Engineer: A tryptophan sits in a mostly helical, glutamate-rich site on our target, a nucleotidyltransferase family protein from Negativibacillus.

The target sequence: MNKQPFLSAIVMACGKGRRFGGNKLTALLDGKELIRYTLDALPAHRFGEILVVTCHPEVMELVSQYPAPFRCIRTDDEQGEQDSTIRCGVRELSLQSEGCLFVAADQPLKLTSSLEQQVDTFVECWQRGEECFVALSFAGKKGNPVFFPKSSYPQLAALLPGQTGSTVLKAHPEQLVLSPAQHPWEMADVDRPEDLLELERIVQENICRNIL

The starting nanobody: EVQLVESGGGVVQPGGSLRLSCAASGFTFSDFVMYWYRQAAGIERELIAAISPRGSAVYVDSVKGRFTISRDNSENTMYLQMNSLRAEDTGLYYCARLDYEDDFGGRLKNRKFSWGQGTLVTVSS

Here is the predicted structure of the unmutated complex.
């Protein structure tokens, strides 16, 4: 029987929607709220807790419909700055947490199988007693989400204004492991309303190919 | 080669209407999201509206309710119906298509468009 760590995920769901003209996380992609793609893709059985950190009441209501291990963490930072959102989430982590996946709520097309592989990579590193950061990547270019080891939690909790998870990651380049995504569109984000139309096209094409 | 040809621009009084067309060739039009951009003098091109292959549309707030984007996939043509025109709608209107790109993780970089030549809309009394 292999030893298994208690794993956490933090879904960062408090970004500004100014370019989007409203809350992008509840905007519809092919008839389904954008954030539901992200939440539904997470391999929830692999996590002891999934913390959705948000300042949006509509996101809080949506998350309330999800079973354990999902729960919502309210942040007072209506500006949605990444440093504040990370600090808020890290403060709420279980003391048992051995690693945390930081998930961008606006990157909806992750495959659950890619995320399972990413979890497996982190768990294997942890079982060897190594402190690894594990980033999802495509064609050698790292992206989100990123697993952070427990040893990095104090640095994440101490982020200064304007800093991000990348600030901590860059301080430990020798500890970074890349886990490959299967498709380039898994790395796509939504920043503008027209991005939903491009993602709609991808969803439609990949439903027809039985990938999604 | 991708070709986008805009037409339908002209001079119109405030409150008037125009319908722009974009004739597309050199690619499978029905597979692409299509865009209208506007460029006023001294300003960068700004998005006005976009439409998916299925006809889903988005608009910037300044034109919402006044402009309607549409497409006819059998004719490889996109349209912009512009109603209740205002002086600030004056500018060069471009039809655009995103060149197919696999870098969806680079939201502020590597977006490349194919552009038409533009059609001028002047709203003046």
């Amino acid at each position: 029987m292999n030893k298994q760590p208690f794993l956490s995920a933090i879904v960062m769901a408090c970004g500004k929607g100014r370019r989007f003209g409203g809350n992008k996380l509840t905007a519809l992609l092919d008839g389904k709220e954008l954030i539901r793609y992200t939440l539904d893709a997470l391999p929830a059985h692999r996590f002891g807790e999934i913390l959705v950190v948000t300042c949006h009441p509509e996101v809080m209501e949506l998350v309330s419909q999800y079973p354990a291990p999902f729960r919502c963490i309210r942040t007072d930072d209506e500006q949605g700055e990444q440093d504040s959102t990370i600090r808020c989430g890290v403060r709420e982590l279980s003391l048992q947490s051995e690693g945390c996946l930081f998930v961008a709520a606006d990157q909806p097309l992750k495959l659950t199988s890619s995320l399972e592989q990413q979890v497996d990579t982190f768990v294997e590193c942890w079982q060897r007693g190594e402190e690894c950061f594990v980033a999802l990547s495509f064609a050698g270019k790292k992206g989100n989400p990123v697993f952070f080891p427990k040893s990095s939690y104090p640095q994440l909790a101490a982020l200064l204004p304007g800093q991000t998870g990348s600030t901590v990651l860059k301080a430990h380049p020798e500890q970074l492991v890349l886990s490959p995504a299967q498709h380039p569109w898994e790395m796509a984000d939504v920043d503008r309303p027209e991005d939903l139309l491009e993602l709609e096209r991808i969803v439609q094409e990949n439903i027809c190919r039985n990938i999604l | 080669e991708v070709q986008l040809v805009e037409s339908g621009g002209g001079v119109v009084q405030p409150g008037g209407s125009l319908r722009l067309s974009c004739a597309a060739s050199g690619f499978t039009f029905s597979d692409f999201v299509m865009y209208w951009y506007r460029q006023a003098a001294g300003i960068e091109r700004e998005l006005i509206a976009a439409i998916s292959p299925r006809g889903s549309a988005v608009y910037v707030d300044s034109v919402k309710g006044r402009f309607t984007i549409s497409r006819d996939n059998s004719e490889n043509t996109m349209y912009l119906q512009m109603n209740s025109l205002r002086a600030e709608d004056t500018g060069l209107y471009y039809c655009a298509r995103l060149d197919y790109e696999d870098d969806f993780g680079g939201r502020l970089k590597n977006r490349k468009f194919s552009w038409g030549q533009g059609t001028l809309v002047t709203v003046s009394s």

Analyst: Every structure and binding effect here is computed from a predicted interface, not measured. Numbering is sequential along each chain; residues above 125 are the target's, and the rest are the nanobody's unless stated.

Engineer: Would A50→W with S56→T mature affinity?

Analyst: No, predicted affinity erodes sharply. In CDR2, A50 grazes E194 and L197, while S56 hydrogen-bonds to E200. The mutant has no reliable placement; tryptophan may crowd the helix, though neither mutation is isolated.

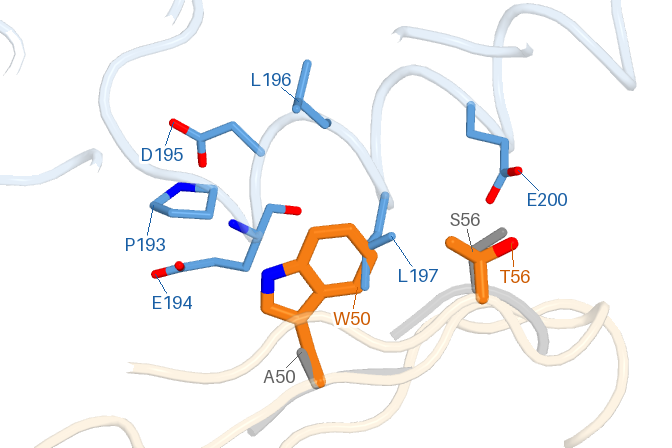
A50→W and S56→T near target E194, L197 and E200, with old side chains gray, new ones orange and target residues blue. These views use one predicted model apiece and draw its polar contacts as dashes; the description keeps to bonds found in a majority of the models.

Engineer: What do V33→W, F104→I and R107→S do to the interaction?

Analyst: They loosen it greatly in the prediction, leaving the binding mode uncertain. V33 in CDR1 rests against L197 and E198, F104 in CDR3 meets W185 and I202, and R107 has no consistent partner. Two packing sites may be disturbed at once.

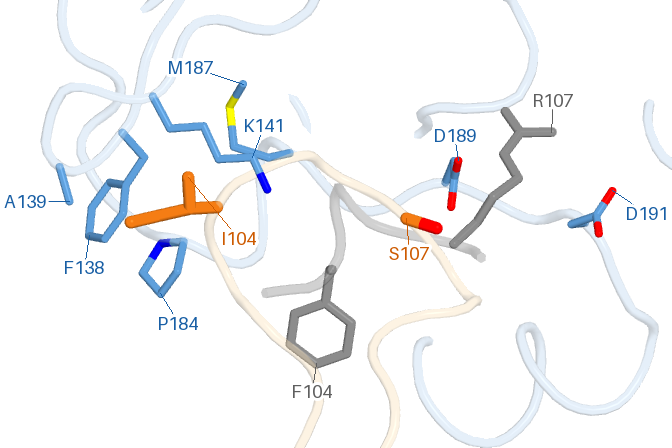
F104→I and R107→S, with target P184, M187 and D189.

Engineer: What do S56→I and L108→F do to affinity?

Analyst: They leave predicted affinity about level, so the baseline stays. I56 meets L197, but positions 52 and 56 both lose hydrogen bonds to E200. In CDR3, F108 lies against D195, whereas leucine brushes R192. Added packing may offset the lost bonds.

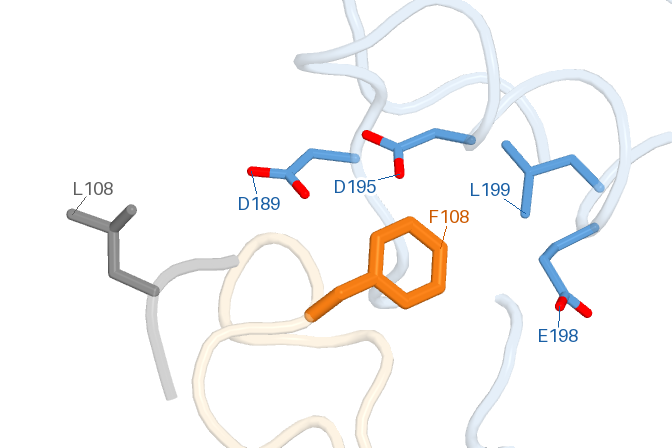
L108→F, with target D195, E198 and L199.

Engineer: Do D31→N, Y35→W and I51→L count as affinity-maturing?

Analyst: No, computed affinity erodes. Positions 31 and 51 remain marginal contacts. W35 in CDR1 sits against E194 and E198 but lacks tyrosine's hydrogen bond to E198, a plausible cost. R111 gains a salt bridge to E194, while V58 loses P193 and F104 loses I202.

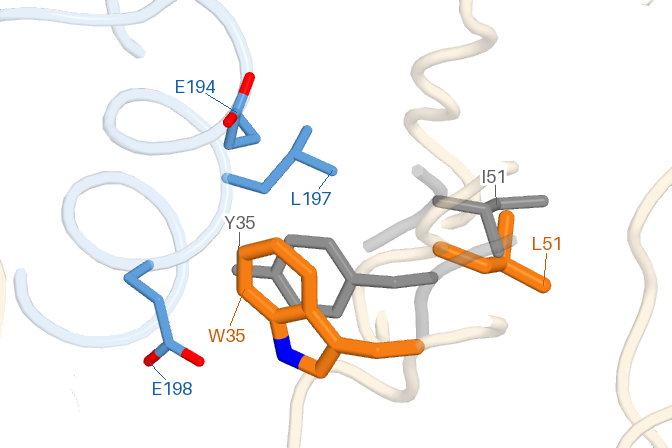
Y35→W and I51→L, with target E194, L197 and E198.

Engineer: Say what S56→Y, V58→A and R107→H do to the interaction.

Analyst: They loosen the modelled interaction severely, and no dependable arrangement emerges. V58 in CDR2 covers P193, E194 and L197. Alanine may leave that patch underfilled, and tyrosine may not fit where serine bonds to E200.

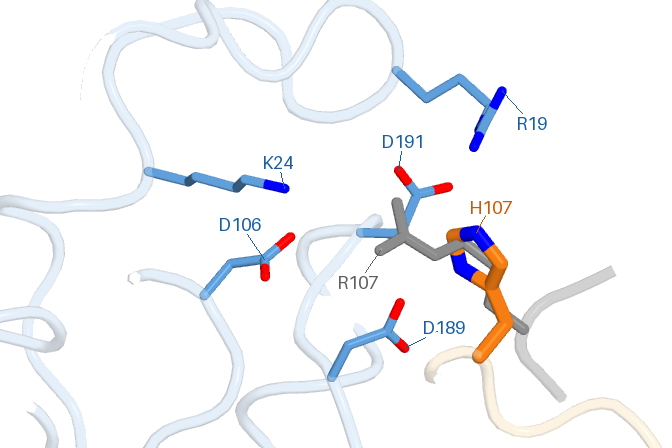
R107→H, with target R19, D189 and D191.

Engineer: How do V33→L and R111→G affect affinity?

Analyst: They are predicted to reduce it greatly, with no trustworthy docking. Glycine cannot make the salt bridge from CDR3's R111 to D195, although it removes a like charge near R192. Leucine may also be too large at position 33.

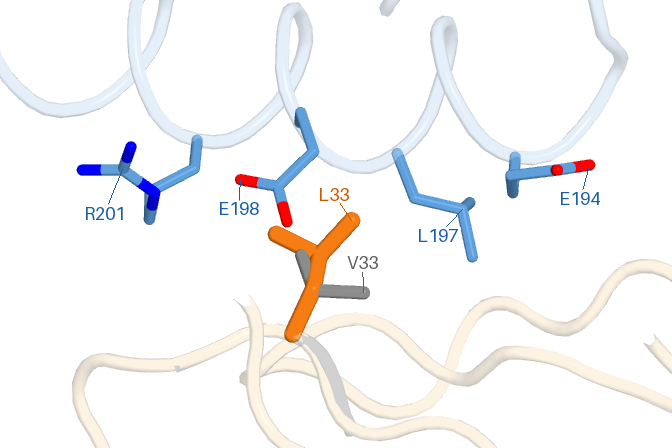
V33→L, with target L197, E198 and R201.

Engineer: Is R107→P an affinity-maturing mutation?

Analyst: No, expected affinity stays flat, and the start remains the baseline. Arginine has no lasting contact and proline only skims A188, suggesting a tolerant position. Y100 gains a hydrogen bond to R201 without evident benefit.

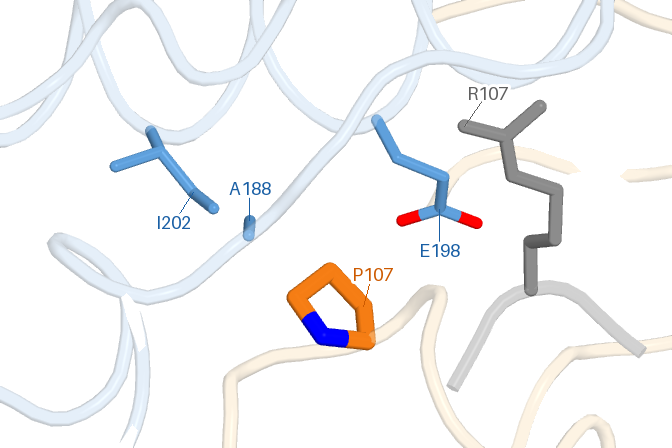
R107→P, with target A188, E198 and I202.

Engineer: What happens to the interaction with D31→S and G105→P?

Analyst: It tightens in the prediction, and this mutant becomes the baseline. Position 31 still brushes R201, while P105 in CDR3 loses glycine's faint contact with M187 and A188. Y100 bonds to R201, but it also does so with R107→P, so contacts don't explain the gain. Proline might stiffen the loop usefully.

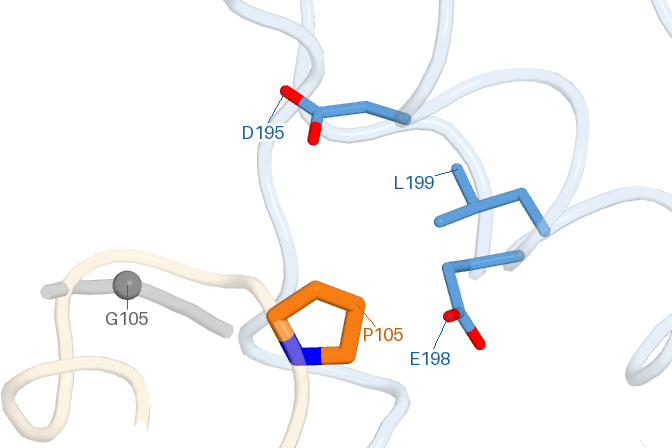
G105→P, with target D195, E198 and L199.

Engineer: What do V33→Y, V58→F and P105→N do to affinity?

Analyst: They reduce predicted affinity steeply, and the mutant cannot be placed reliably. Both valines lie against L197, where aromatic rings may not fit. Losing proline could contribute too.

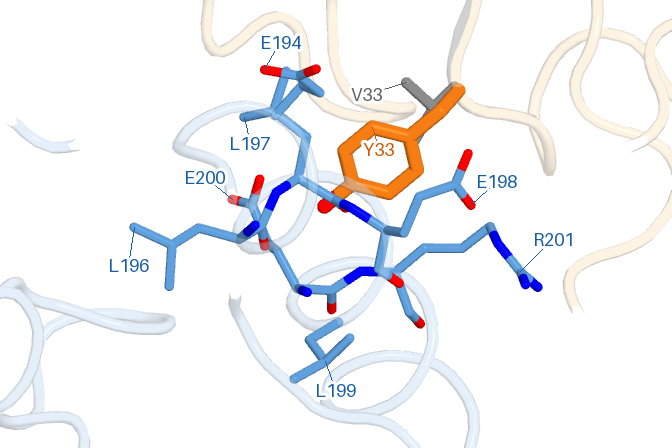
V33→Y, with target L197, E198 and R201.

Engineer: Would P105→R with R107→Y mature affinity?

Analyst: No, modelled affinity stays flat, so neither is kept. R105 hydrogen-bonds to the K142 backbone, where proline has no stable partner. Y107 bonds to E198, replacing a glancing contact with M187. These bonds may only repay the cost of displacing water.

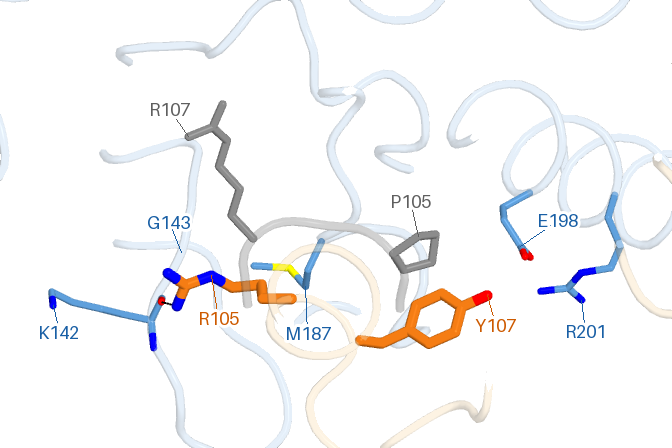
P105→R and R107→Y, with target K142, M187 and E198.

Engineer: Say what S31→D, Y100→R and G106→E do to the interaction.

Analyst: They tighten the computed interaction, and all three enter the baseline. In CDR3, G106 merely grazes A188 and D189, whereas E106 forms a salt bridge with K141. F104 gains packing against L199, and P105 against M187. R100 still leans on R201, but trades a hydrogen bond for a nearby like charge. The bridge and packing plausibly outweigh that, though no mutation earns individual credit.

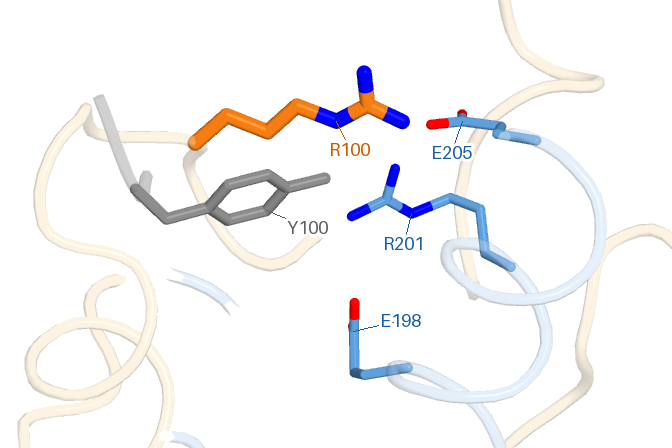
Y100→R, with target E198, R201 and E205.

Engineer: What does R54→Y do to affinity?

Analyst: It raises predicted affinity and joins the baseline. R54 in CDR2 forms a salt bridge with target D30 and touches Q204. Tyrosine gives up the bridge but lies across E200, R201 and Q204. As the only mutation, it gets the credit, probably because its ring covers the carbon stretches of those long polar side chains.

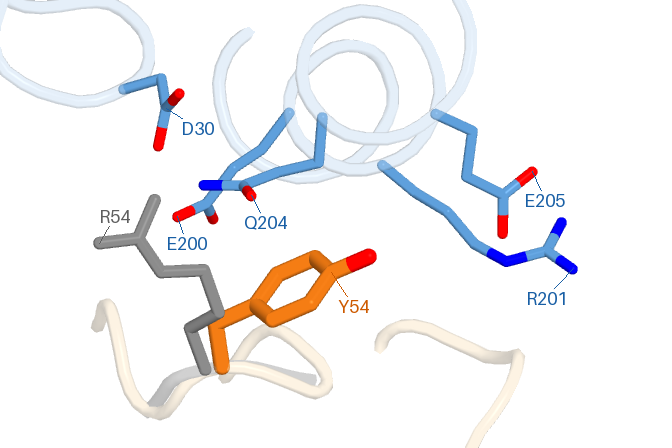
R54→Y, with target D30, E200, R201 and Q204.

Engineer: Are I51→W, Y54→D and D103→L affinity-maturing?

Analyst: No, expected affinity erodes badly, without a convincing bound arrangement. Aspartate replaces the ring with a negative charge near E200, which may repel it. Tryptophan adds bulk where I51 scarcely reaches L197, and leucine alters CDR3's contact with P184.

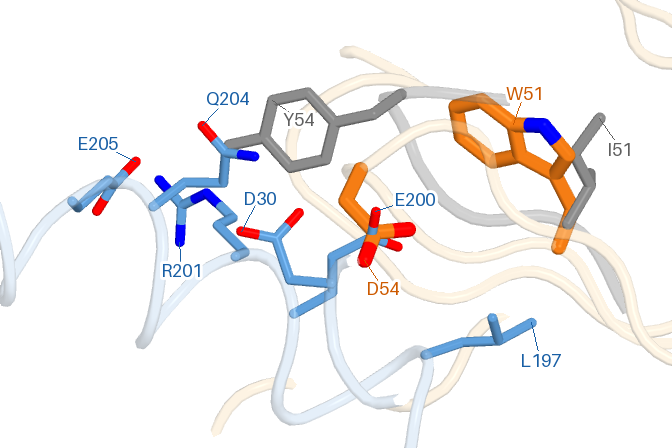
Y54→D and I51→W, with target L197, E200 and Q204.

Engineer: How does the interaction respond to F29→I, Y54→R and S56→T?

Analyst: It loosens greatly in the prediction. R54 regains target D30 but loses R201, while T56 keeps the E200 bond and adds L197. The baseline's D31 salt bridge to R201 disappears, as does packing of D103 against P184 and L108 against D195. New contacts from P53 to R201 and R100 to E205 apparently cannot compensate. Position 29 has no regular target contact either way, but might shape CDR1.

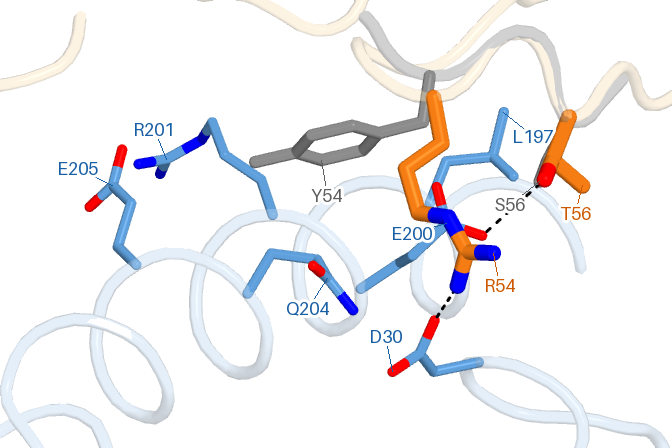
Y54→R and S56→T, with target D30, L197 and E200.

Engineer: What do L98→F, F104→N and P105→R do to affinity?

Analyst: They reduce computed affinity sharply. F104 spans P184, W185, A188, L199 and I202, whereas asparagine keeps only P184. That loss is the likeliest cause, since position 98 still meets E198 and R105 is tolerated in an earlier mutant. However, packing against M187 also goes, and R201 exchanges D31 and Y54 for a salt bridge with D103.

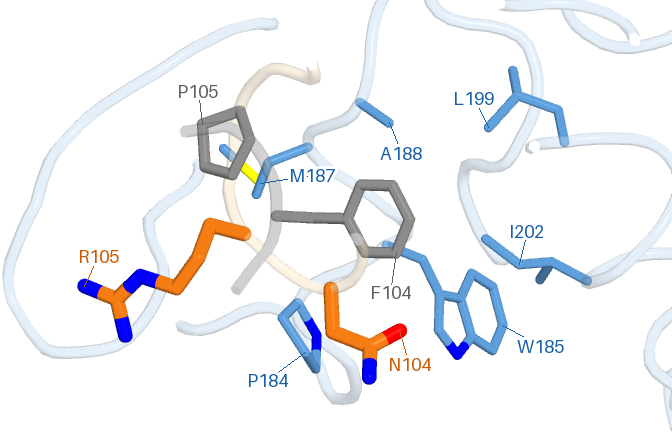
F104→N and P105→R, with target P184, W185, L199 and I202.

Engineer: Which design is best overall?

Analyst: The mutant carrying R54→Y, Y100→R, G105→P and G106→E. It is predicted to bind far better than the start, with a confidently modelled interface.

Its sequence: EVQLVESGGGVVQPGGSLRLSCAASGFTFSDFVMYWYRQAAGIERELIAAISPYGSAVYVDSVKGRFTISRDNSENTMYLQMNSLRAEDTGLYYCARLDREDDFPERLKNRKFSWGQGTLVTVSS

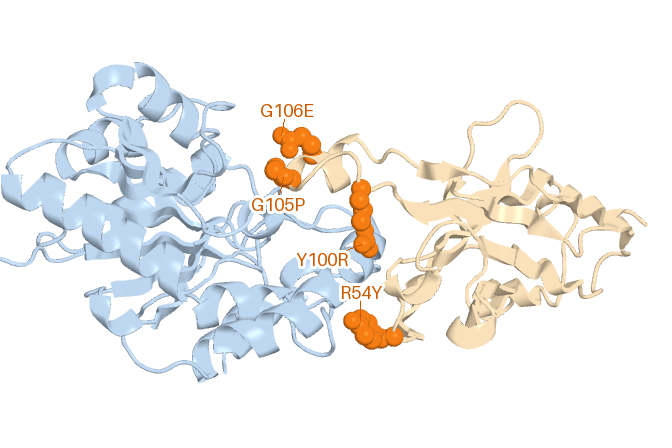
The final complex, with the target pale blue, the nanobody pale orange and side chains differing from the start as orange spheres.

Engineer: What does this target want from a binder?

Analyst: The predictions favor compact valines at 33 and 58 against L197, phenylalanine at 104 on the hydrophobic patch around W185, and tyrosine at 54 across E200, R201 and Q204. Around that packing, they favor hydrogen bonds from Y35 to E198 and from S52 and S56 to E200, although the serine bonds appear replaceable. The preferred design also pairs D31 with R201, E106 with K141 and R111 with D195, and holds proline at 105.

They argue against extra bulk at 33 or 50, resizing 58, aspartate at 54, and losing F104's ring or R111's charge. Those warnings are inferred from combined mutations; the preference for tyrosine over arginine at 54 has the most direct support.